Q: The target is a bacterial SnoaL-like domain-containing protein: MSDSISTFFDAWQIEDANDRLDQITRAVTVGILYDDPRTPNTVTGIDALSHYVGMFSANAPGWSAKVVSKDTIGNVTRANIAFSGLDPDGVEKTQIGQYFVEKEGDLISRMVGFVGTGEQ

The starting nanobody is: EVQLVESGGRLVRTGGSLRLSCAASGSTASKYIIGWFRQAPGKEREVVALITGSGSRTWHADFVKGRFTISRDNAKNTVYLQMNSLKPEDTAVYYCAAEFPYSEDAYWGQGTQVTVSS

The predicted pose of the binder on its target:
């Protein structure tokens, strides 16, 4: 079994809505709280999160997300994620996202994502 | 490149309806998520609704759910926001924007003013 962070990001490449929901359900708590720069409001709960991820996976077929590195201090894990695929012009791209993750047991209970590593 | 031009904003009475249009151009425009956003004076810009490039999925903010509907006509490269049951608090400049997942770049229109009178 991969850890919950890898399990969650594997869902970003899943196009089938039921399979994606199943994958996310294995990674996060029922009350998951999720934010990233594109979320309109905090995404709460598994169904809402699966719908959110599905908007982006459906709009970026062939893209994947891979955990590149993780560091844990206390109850917070900083994970760097590489999102890779073809952009609308057909050019290969990789975008790094940095996520801060809290867990309840083995499952993600809160996740906040940022674009890049903060060096701007 | 994607270019966006909004139209349709005007003065309407409370309870009225209005349809905004976002004309998108560029050979890849249909590959972008298009969103409607709004900004009232002195307030932060907020997302109103989103639609995928194909039109297969939509999302609407809770404060407009049941009143506003986003839709897309890819033959015309146009995204619409149908606004019903308008309230004075819907008064804002409405913008459309095009985004691709995992890209930092977004393309914005110039905005169109919607004013809802009591």
């Amino acid at each position: 079994m991969s850890d919950s962070i890898s399990t969650f990001f594997d869902a970003w490449q899943i196009e089938d809505a039921n399979d994606r929901l199943d994958q996310i359900t294995r990674a996060v708590t029922v009350g998951i709280l999720y934010d990233d720069p594109r979320t309109p409001n905090t995404v709460t709960g598994i169904d809402a999160l699966s719908h959110y991820v599905g908007m982006f996976s459906a709009n970026a077929p062939g893209w994947s997300a891979k955990v590149v590195s993780k560091d844990t201090i206390g109850n917070v894990t900083r994970a760097n994620i590489a999102f890779s695929g073809l952009d609308p012009d057909g050019v290969e791209k990789t975008q790094i996202g940095q996520y801060f993750v809290e867990k309840e047991g083995d499952l993600i209970s809160r996740m906040v994502g940022f674009v890049g590593t903060g060096e701007q | 490149e994607v270019q966006l031009v909004e139209s349709g904003g005007r003065l309407v009475r409370t309870g009225g309806s209005l349809r905004l249009s976002c004309a998108a151009s560029g050979s890849t425009a249909s590959k972008y998520i298009i969103g409607w956003f709004r900004q009232a004076p002195g307030k932060e810009r907020e997302v109103v609704a989103l639609i995928t490039g194909s039109g297969s999925r939509t999302w609407h903010a809770d404060f407009v759910k049941g009143r506003f509907t986003i839709s897309r006509d890819n033959a015309k490269n146009t995204v619409y926001l149908q606004m019903n049951s308008l309230k004075p608090e819907d008064t804002a400049v409405y913008y459309c924007a095009a985004e691709f997942p995992y890209s930092e770049d977004a393309y914005w229109g110039q905005g169109t003013q919607v004013t809802v009178s009591s």

All structures and binding outcomes here are predictions from modelled interfaces, not measurements.

What does T28→S do in CDR1, where the threonine rests against target P88?

A: Predicted binding is essentially unchanged, so the parent stays. Serine hydrogen-bonds to the P88 backbone, perhaps offsetting the lost packing.

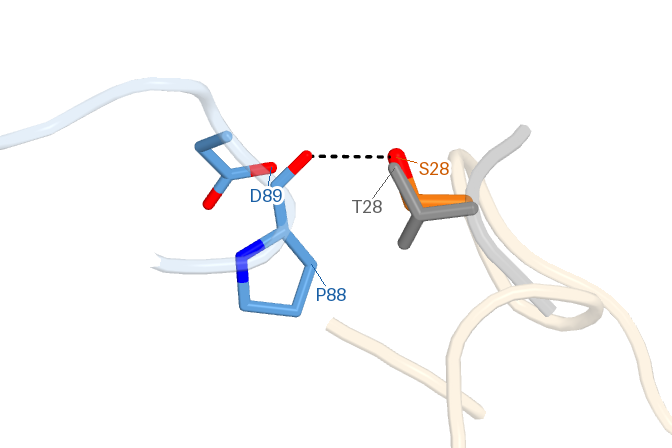
T28→S near target P88 and D89, with the old side chain gray, the new one orange and target residues blue. Here and below, any dashes link polar atoms that lie close in one sampled model; the text goes by what most predictions agree on, which may be fewer bonds.

Q: And R57→I in CDR2? The arginine lies against target G54 and M55, close to target R20.

A: Predicted affinity rises, and this candidate becomes the parent. Isoleucine keeps both packing contacts, and probably helps by removing a positive charge that R20 repels.

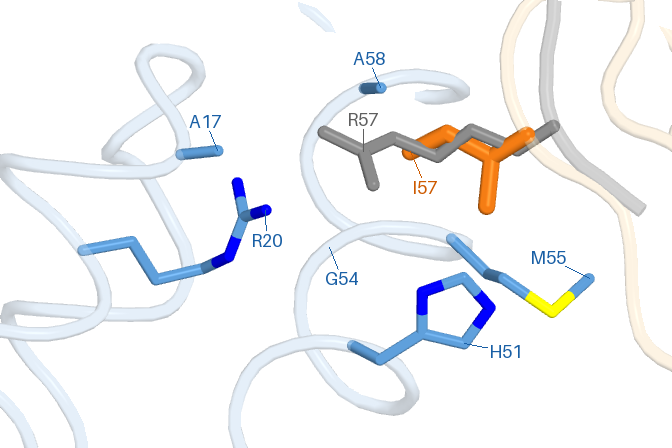
R57→I near target R20, G54 and M55.

Q: What about L50→S + G53→K + I57→L + P101→V? On the target, L50 touches M55, I57 touches G54 and M55, P101 meets F56, N59 and A60, and G53's backbone hydrogen-bonds to N59.

A: The modelled interaction gets much weaker. No reliable binding arrangement emerges, so no single mutation can be blamed.

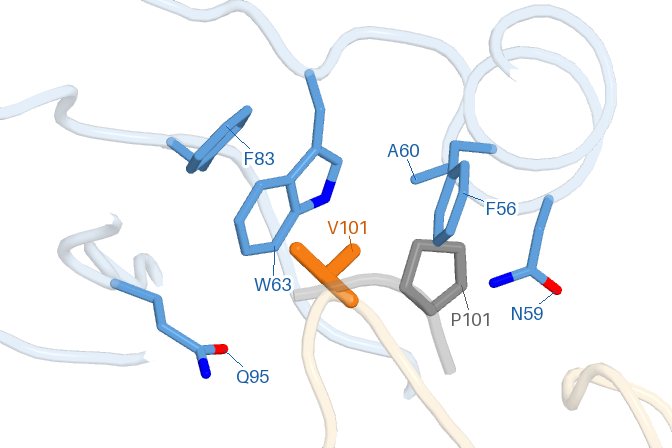
P101→V near target F56, N59 and A60.

Q: How does K31→Y + T52→F + E99→W + F100→S fare? K31 hydrogen-bonds to target N59 and P88, T52 touches target M55, E99 pairs with target R38, and F100 contacts target A60, W63, D87 and P88.

A: It scores far below the parent and cannot be placed confidently. Giving up a salt bridge and F100's aromatic packing together may be too costly.

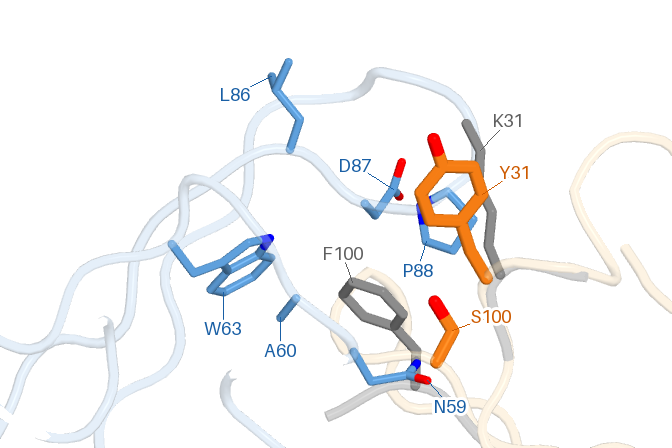
F100→S and K31→Y, overlaid on the parent's pose, near target N59, W63 and P88.

Q: Binder A106, in CDR3, has no consistent target contact. What happens with A106→D?

A: Predicted affinity holds about level, and the parent is retained. Aspartate forms a salt bridge with target R38, against which binder E99 now also packs. These added contacts bring no clear benefit.

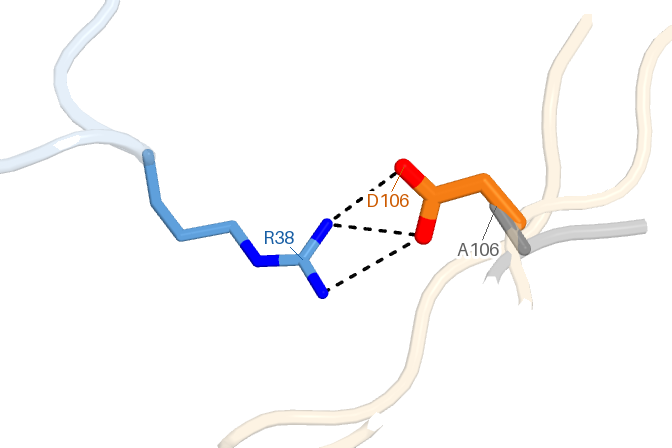
A106→D near target R38.

Q: And Y32→I, replacing a CDR1 ring that leans on target P88?

A: Predicted binding is sharply reduced, leaving no dependable pose. Aromatic rings stack well on proline, which branched isoleucine probably cannot imitate.

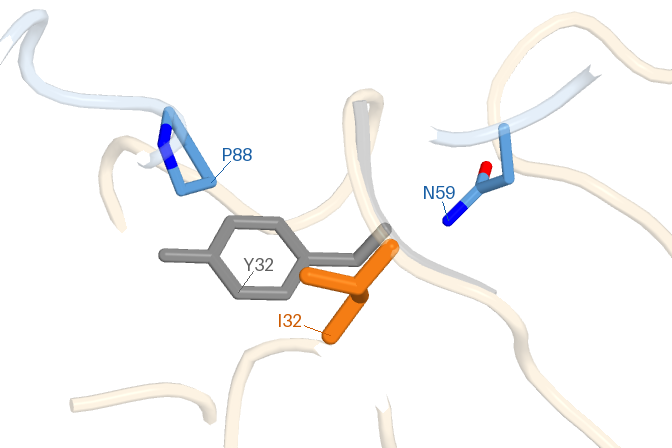
Y32→I near target N59 and P88.

Q: What of E99→F + P101→G + Y102→F + S103→D in CDR3? E99 and the S103 backbone engage target R38, P101 meets target F56, N59 and A60, and Y102 sits among target W12, A60, W63, F83 and Q95.

A: It scores about even with the parent, which stays. F99 packs against target R38 and F56, while G101 makes little contact. F102 meets target W12, F56 and F83, and the F102 and D103 backbones hydrogen-bond to target Q95. Gains may balance the lost proline packing.

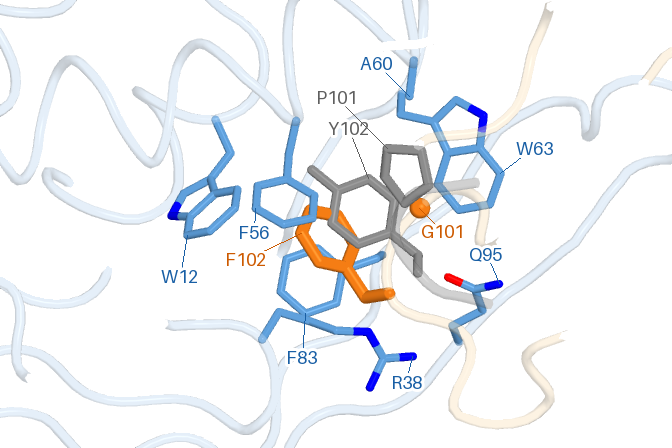
Y102→F and P101→G near target W12, F56, F83 and Q95.

Q: How about K31→V + T52→Q + F100→I + S103→E? The original residues contact, respectively, target N59 and P88, M55, the patch around W63 and P88, and R38.

A: Predicted affinity falls steeply. The placement is uncertain, so contacts cannot explain why, though losing F100's ring may contribute.

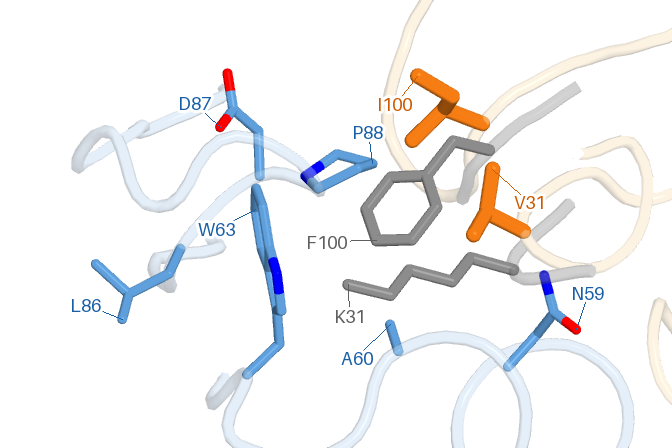
F100→I and K31→V near target N59, W63 and P88.

Q: In CDR1, I33 touches target F56 and N59. What does I33→V do?

A: The modelled interaction gets weaker. Valine keeps N59 but loses F56, suggesting that isoleucine's extra carbon helps it reach the ring.

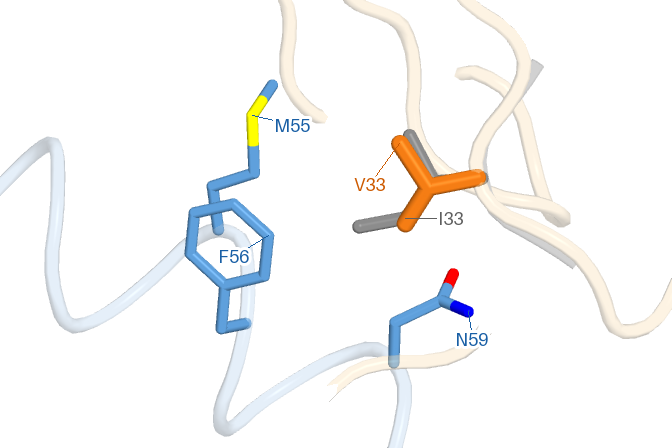
I33→V near target M55, F56 and N59.

Q: And I57→S + E99→A + Y102→F + A106→P? I57 covers target G54 and M55, E99 pairs with target R38, Y102 occupies the target's aromatic pocket around W12, and A106 lacks a steady partner.

A: Predicted binding is reduced. S57 only grazes the target, A99 and P106 make no lasting contact, and F102 retains most pocket contacts. The losses at 57 and 99 are plausible causes, though neither is isolated.

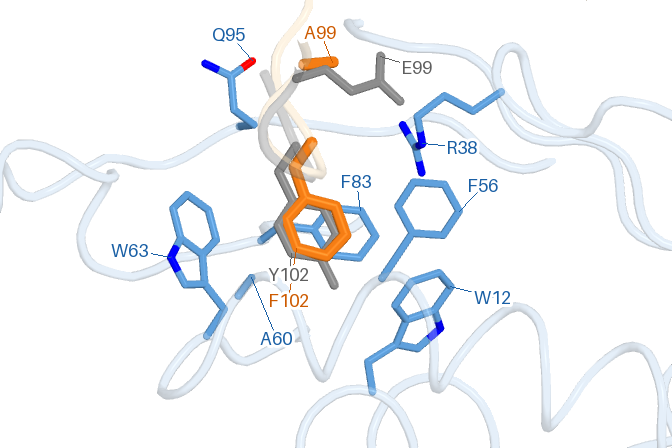
Y102→F and E99→A near target W12, R38, W63 and F83.

Q: What does L50→M do in CDR2, where leucine meets target M55?

A: Predicted binding is about unchanged, so leucine stays. Methionine also touches M55, apparently an equivalent hydrophobic contact.

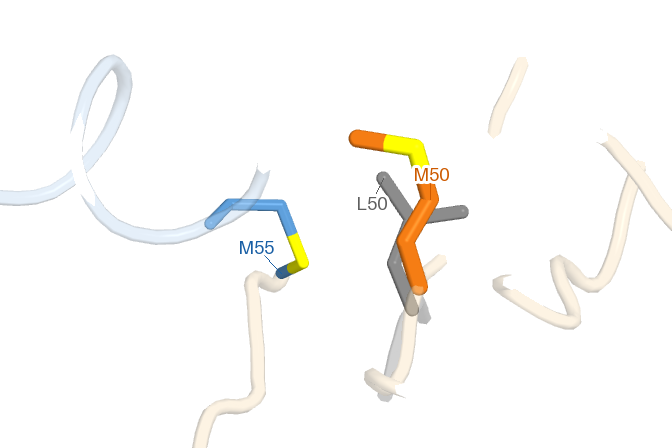
L50→M near target M55.

Q: And F100→L, where the ring lies against target A60, W63, D87 and P88?

A: Predicted affinity falls. Leucine packs only against P88, and binder K31 loses its hydrogen bond there. New backbone hydrogen bonds to target R38 and N41 do not compensate, suggesting this patch needs a broad ring.

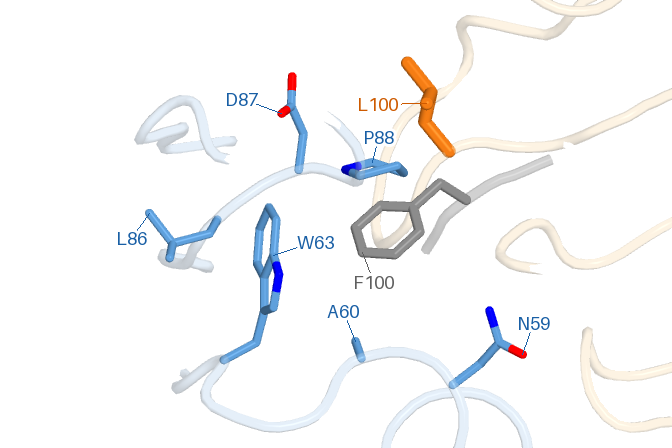
F100→L near target A60, W63, D87 and P88.

Q: What comes of Y32→V + T52→K + P101→M + Y102→I? In order, these positions touch the target's P88, M55, F56 region and aromatic pocket.

A: The candidate scores far below the parent, with no trustworthy pose. Removing Y32's ring might suffice, given the isoleucine result there.

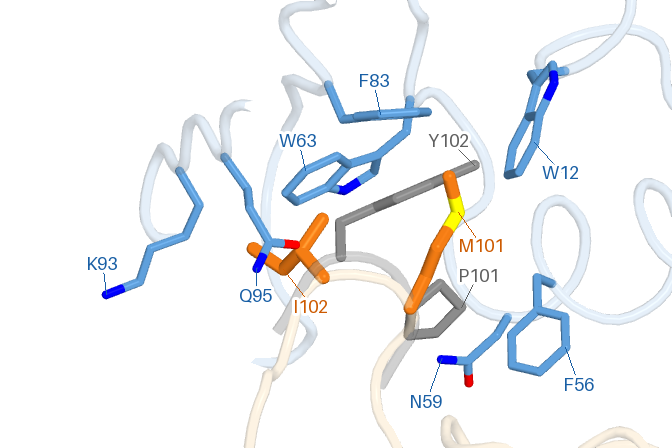
Y102→I and P101→M near target W12, F56, W63 and F83.

Q: And Y32→K + T52→V + T58→A + Y102→F? T58's backbone hydrogen-bonds to target H51, while the others meet the target's P88, M55 and aromatic pocket.

A: The modelled interaction becomes much weaker, and its geometry is unresolved. Losing Y32 is again a suspect, although the other mutations may contribute.

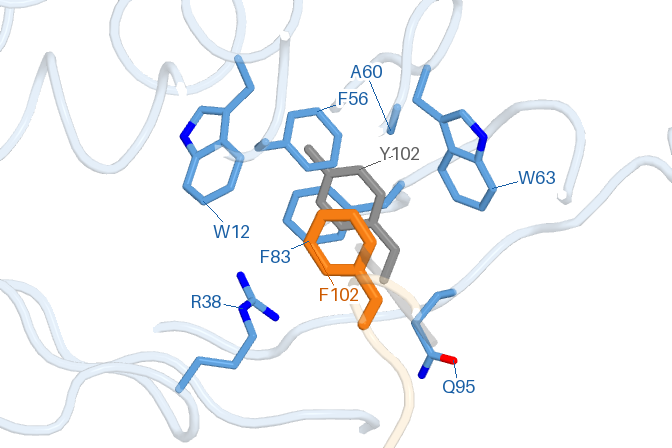
Y102→F near target W12, W63, F83 and Q95.

Q: How does G53→H + T58→L + F100→L + Y102→S do? The first two positions bond through their backbones to target N59 and H51, and both rings contact target W63 and nearby residues.

A: Predicted binding is greatly reduced, with no reliable placement. F100→L is already unfavorable alone, and removing a second ring probably compounds that.

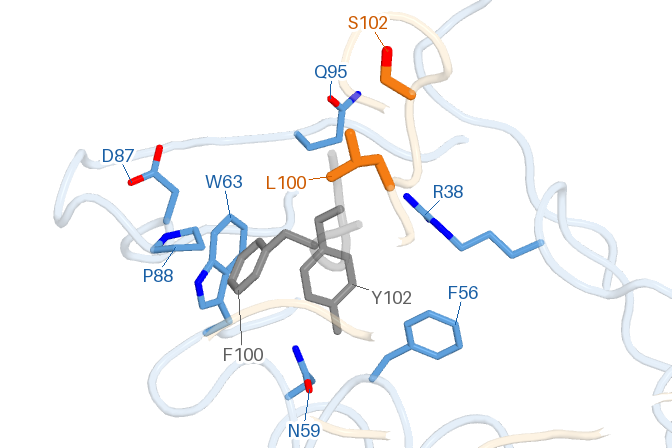
F100→L and Y102→S, overlaid on the parent's pose, near target W63, P88 and Q95.

Q: What about T28→S + I33→V + P101→L + Y102→G? T28 touches target P88, I33 and P101 share target F56 and N59, and Y102 fills the aromatic pocket.

A: Predicted affinity falls a long way. S28 hydrogen-bonds to target D89, V33 keeps both partners, and L101 reaches target W12, W63 and F83. However, G102 makes scant contact and binder S103 loses its bond to target R38. Leucine seems a poor stand-in for the pocket's ring, and the loop may loosen.

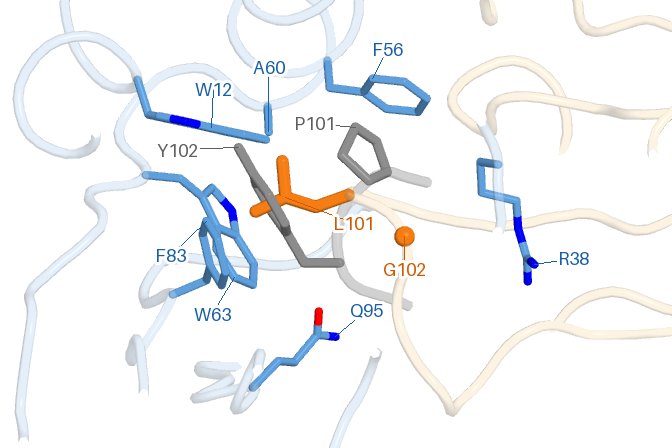
P101→L and Y102→G near target W12, R38, W63 and F83.

Q: And L50→Y + E99→F + Y102→F + A106→D? L50 touches target M55, E99 pairs with target R38, Y102 sits in the pocket, and A106 has no stable contact.

A: The modelled interaction gets much stronger, making this the new parent. Y50 keeps target M55, packs against target R38 and hydrogen-bonds to its backbone. F99 meets target R38 and F56, D106 takes over the salt bridge, and F102 stays in the pocket. Surrounding the arginine with rings while still pairing its charge may explain the gain, but no mutation earns the credit alone.

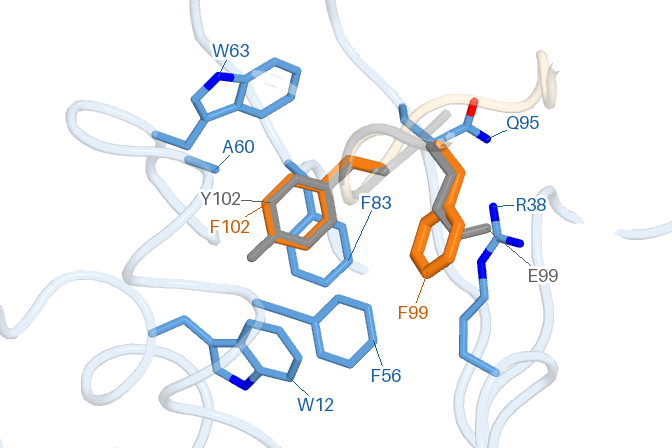
Y102→F and E99→F near target W12, R38, F56 and F83.

Q: Which design comes out best?

A: That one, carrying L50→Y + R57→I + E99→F + Y102→F + A106→D. It scores far above the start, with a moderately confident predicted interface.

Its sequence is: EVQLVESGGRLVRTGGSLRLSCAASGSTASKYIIGWFRQAPGKEREVVAYITGSGSITWHADFVKGRFTISRDNAKNTVYLQMNSLKPEDTAVYYCAAFFPFSEDDYWGQGTQVTVSS

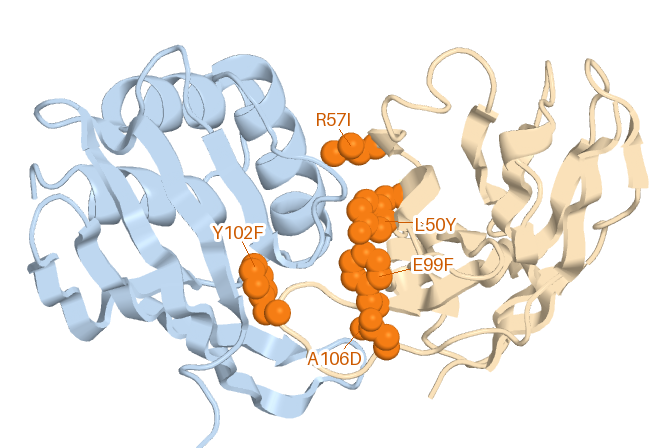
The final complex, with the target pale blue, the binder pale orange and side chains that differ from the start as orange spheres.

Q: What does this target want from a binder?

A: The predictions favor aromatic rings at binder position 32 against target P88, at 100 spanning target W63 and P88, and at 102 among target W12, W63 and F83, where tyrosine or phenylalanine fits. Along the target's helix, they favor isoleucine at 33 to reach F56 and at 57 to cover M55. Around target R38, they favor binder Y50, F99 and D106 as a set.

They argue against arginine at 57, shortening 33, and trading the rings at 32, 100 or 102 for nonaromatic side chains, though the evidence at 102 comes only from combined mutations. Binder T52, G53 and T58 change only in combinations with much weaker predicted binding, so keeping them is the cautious choice.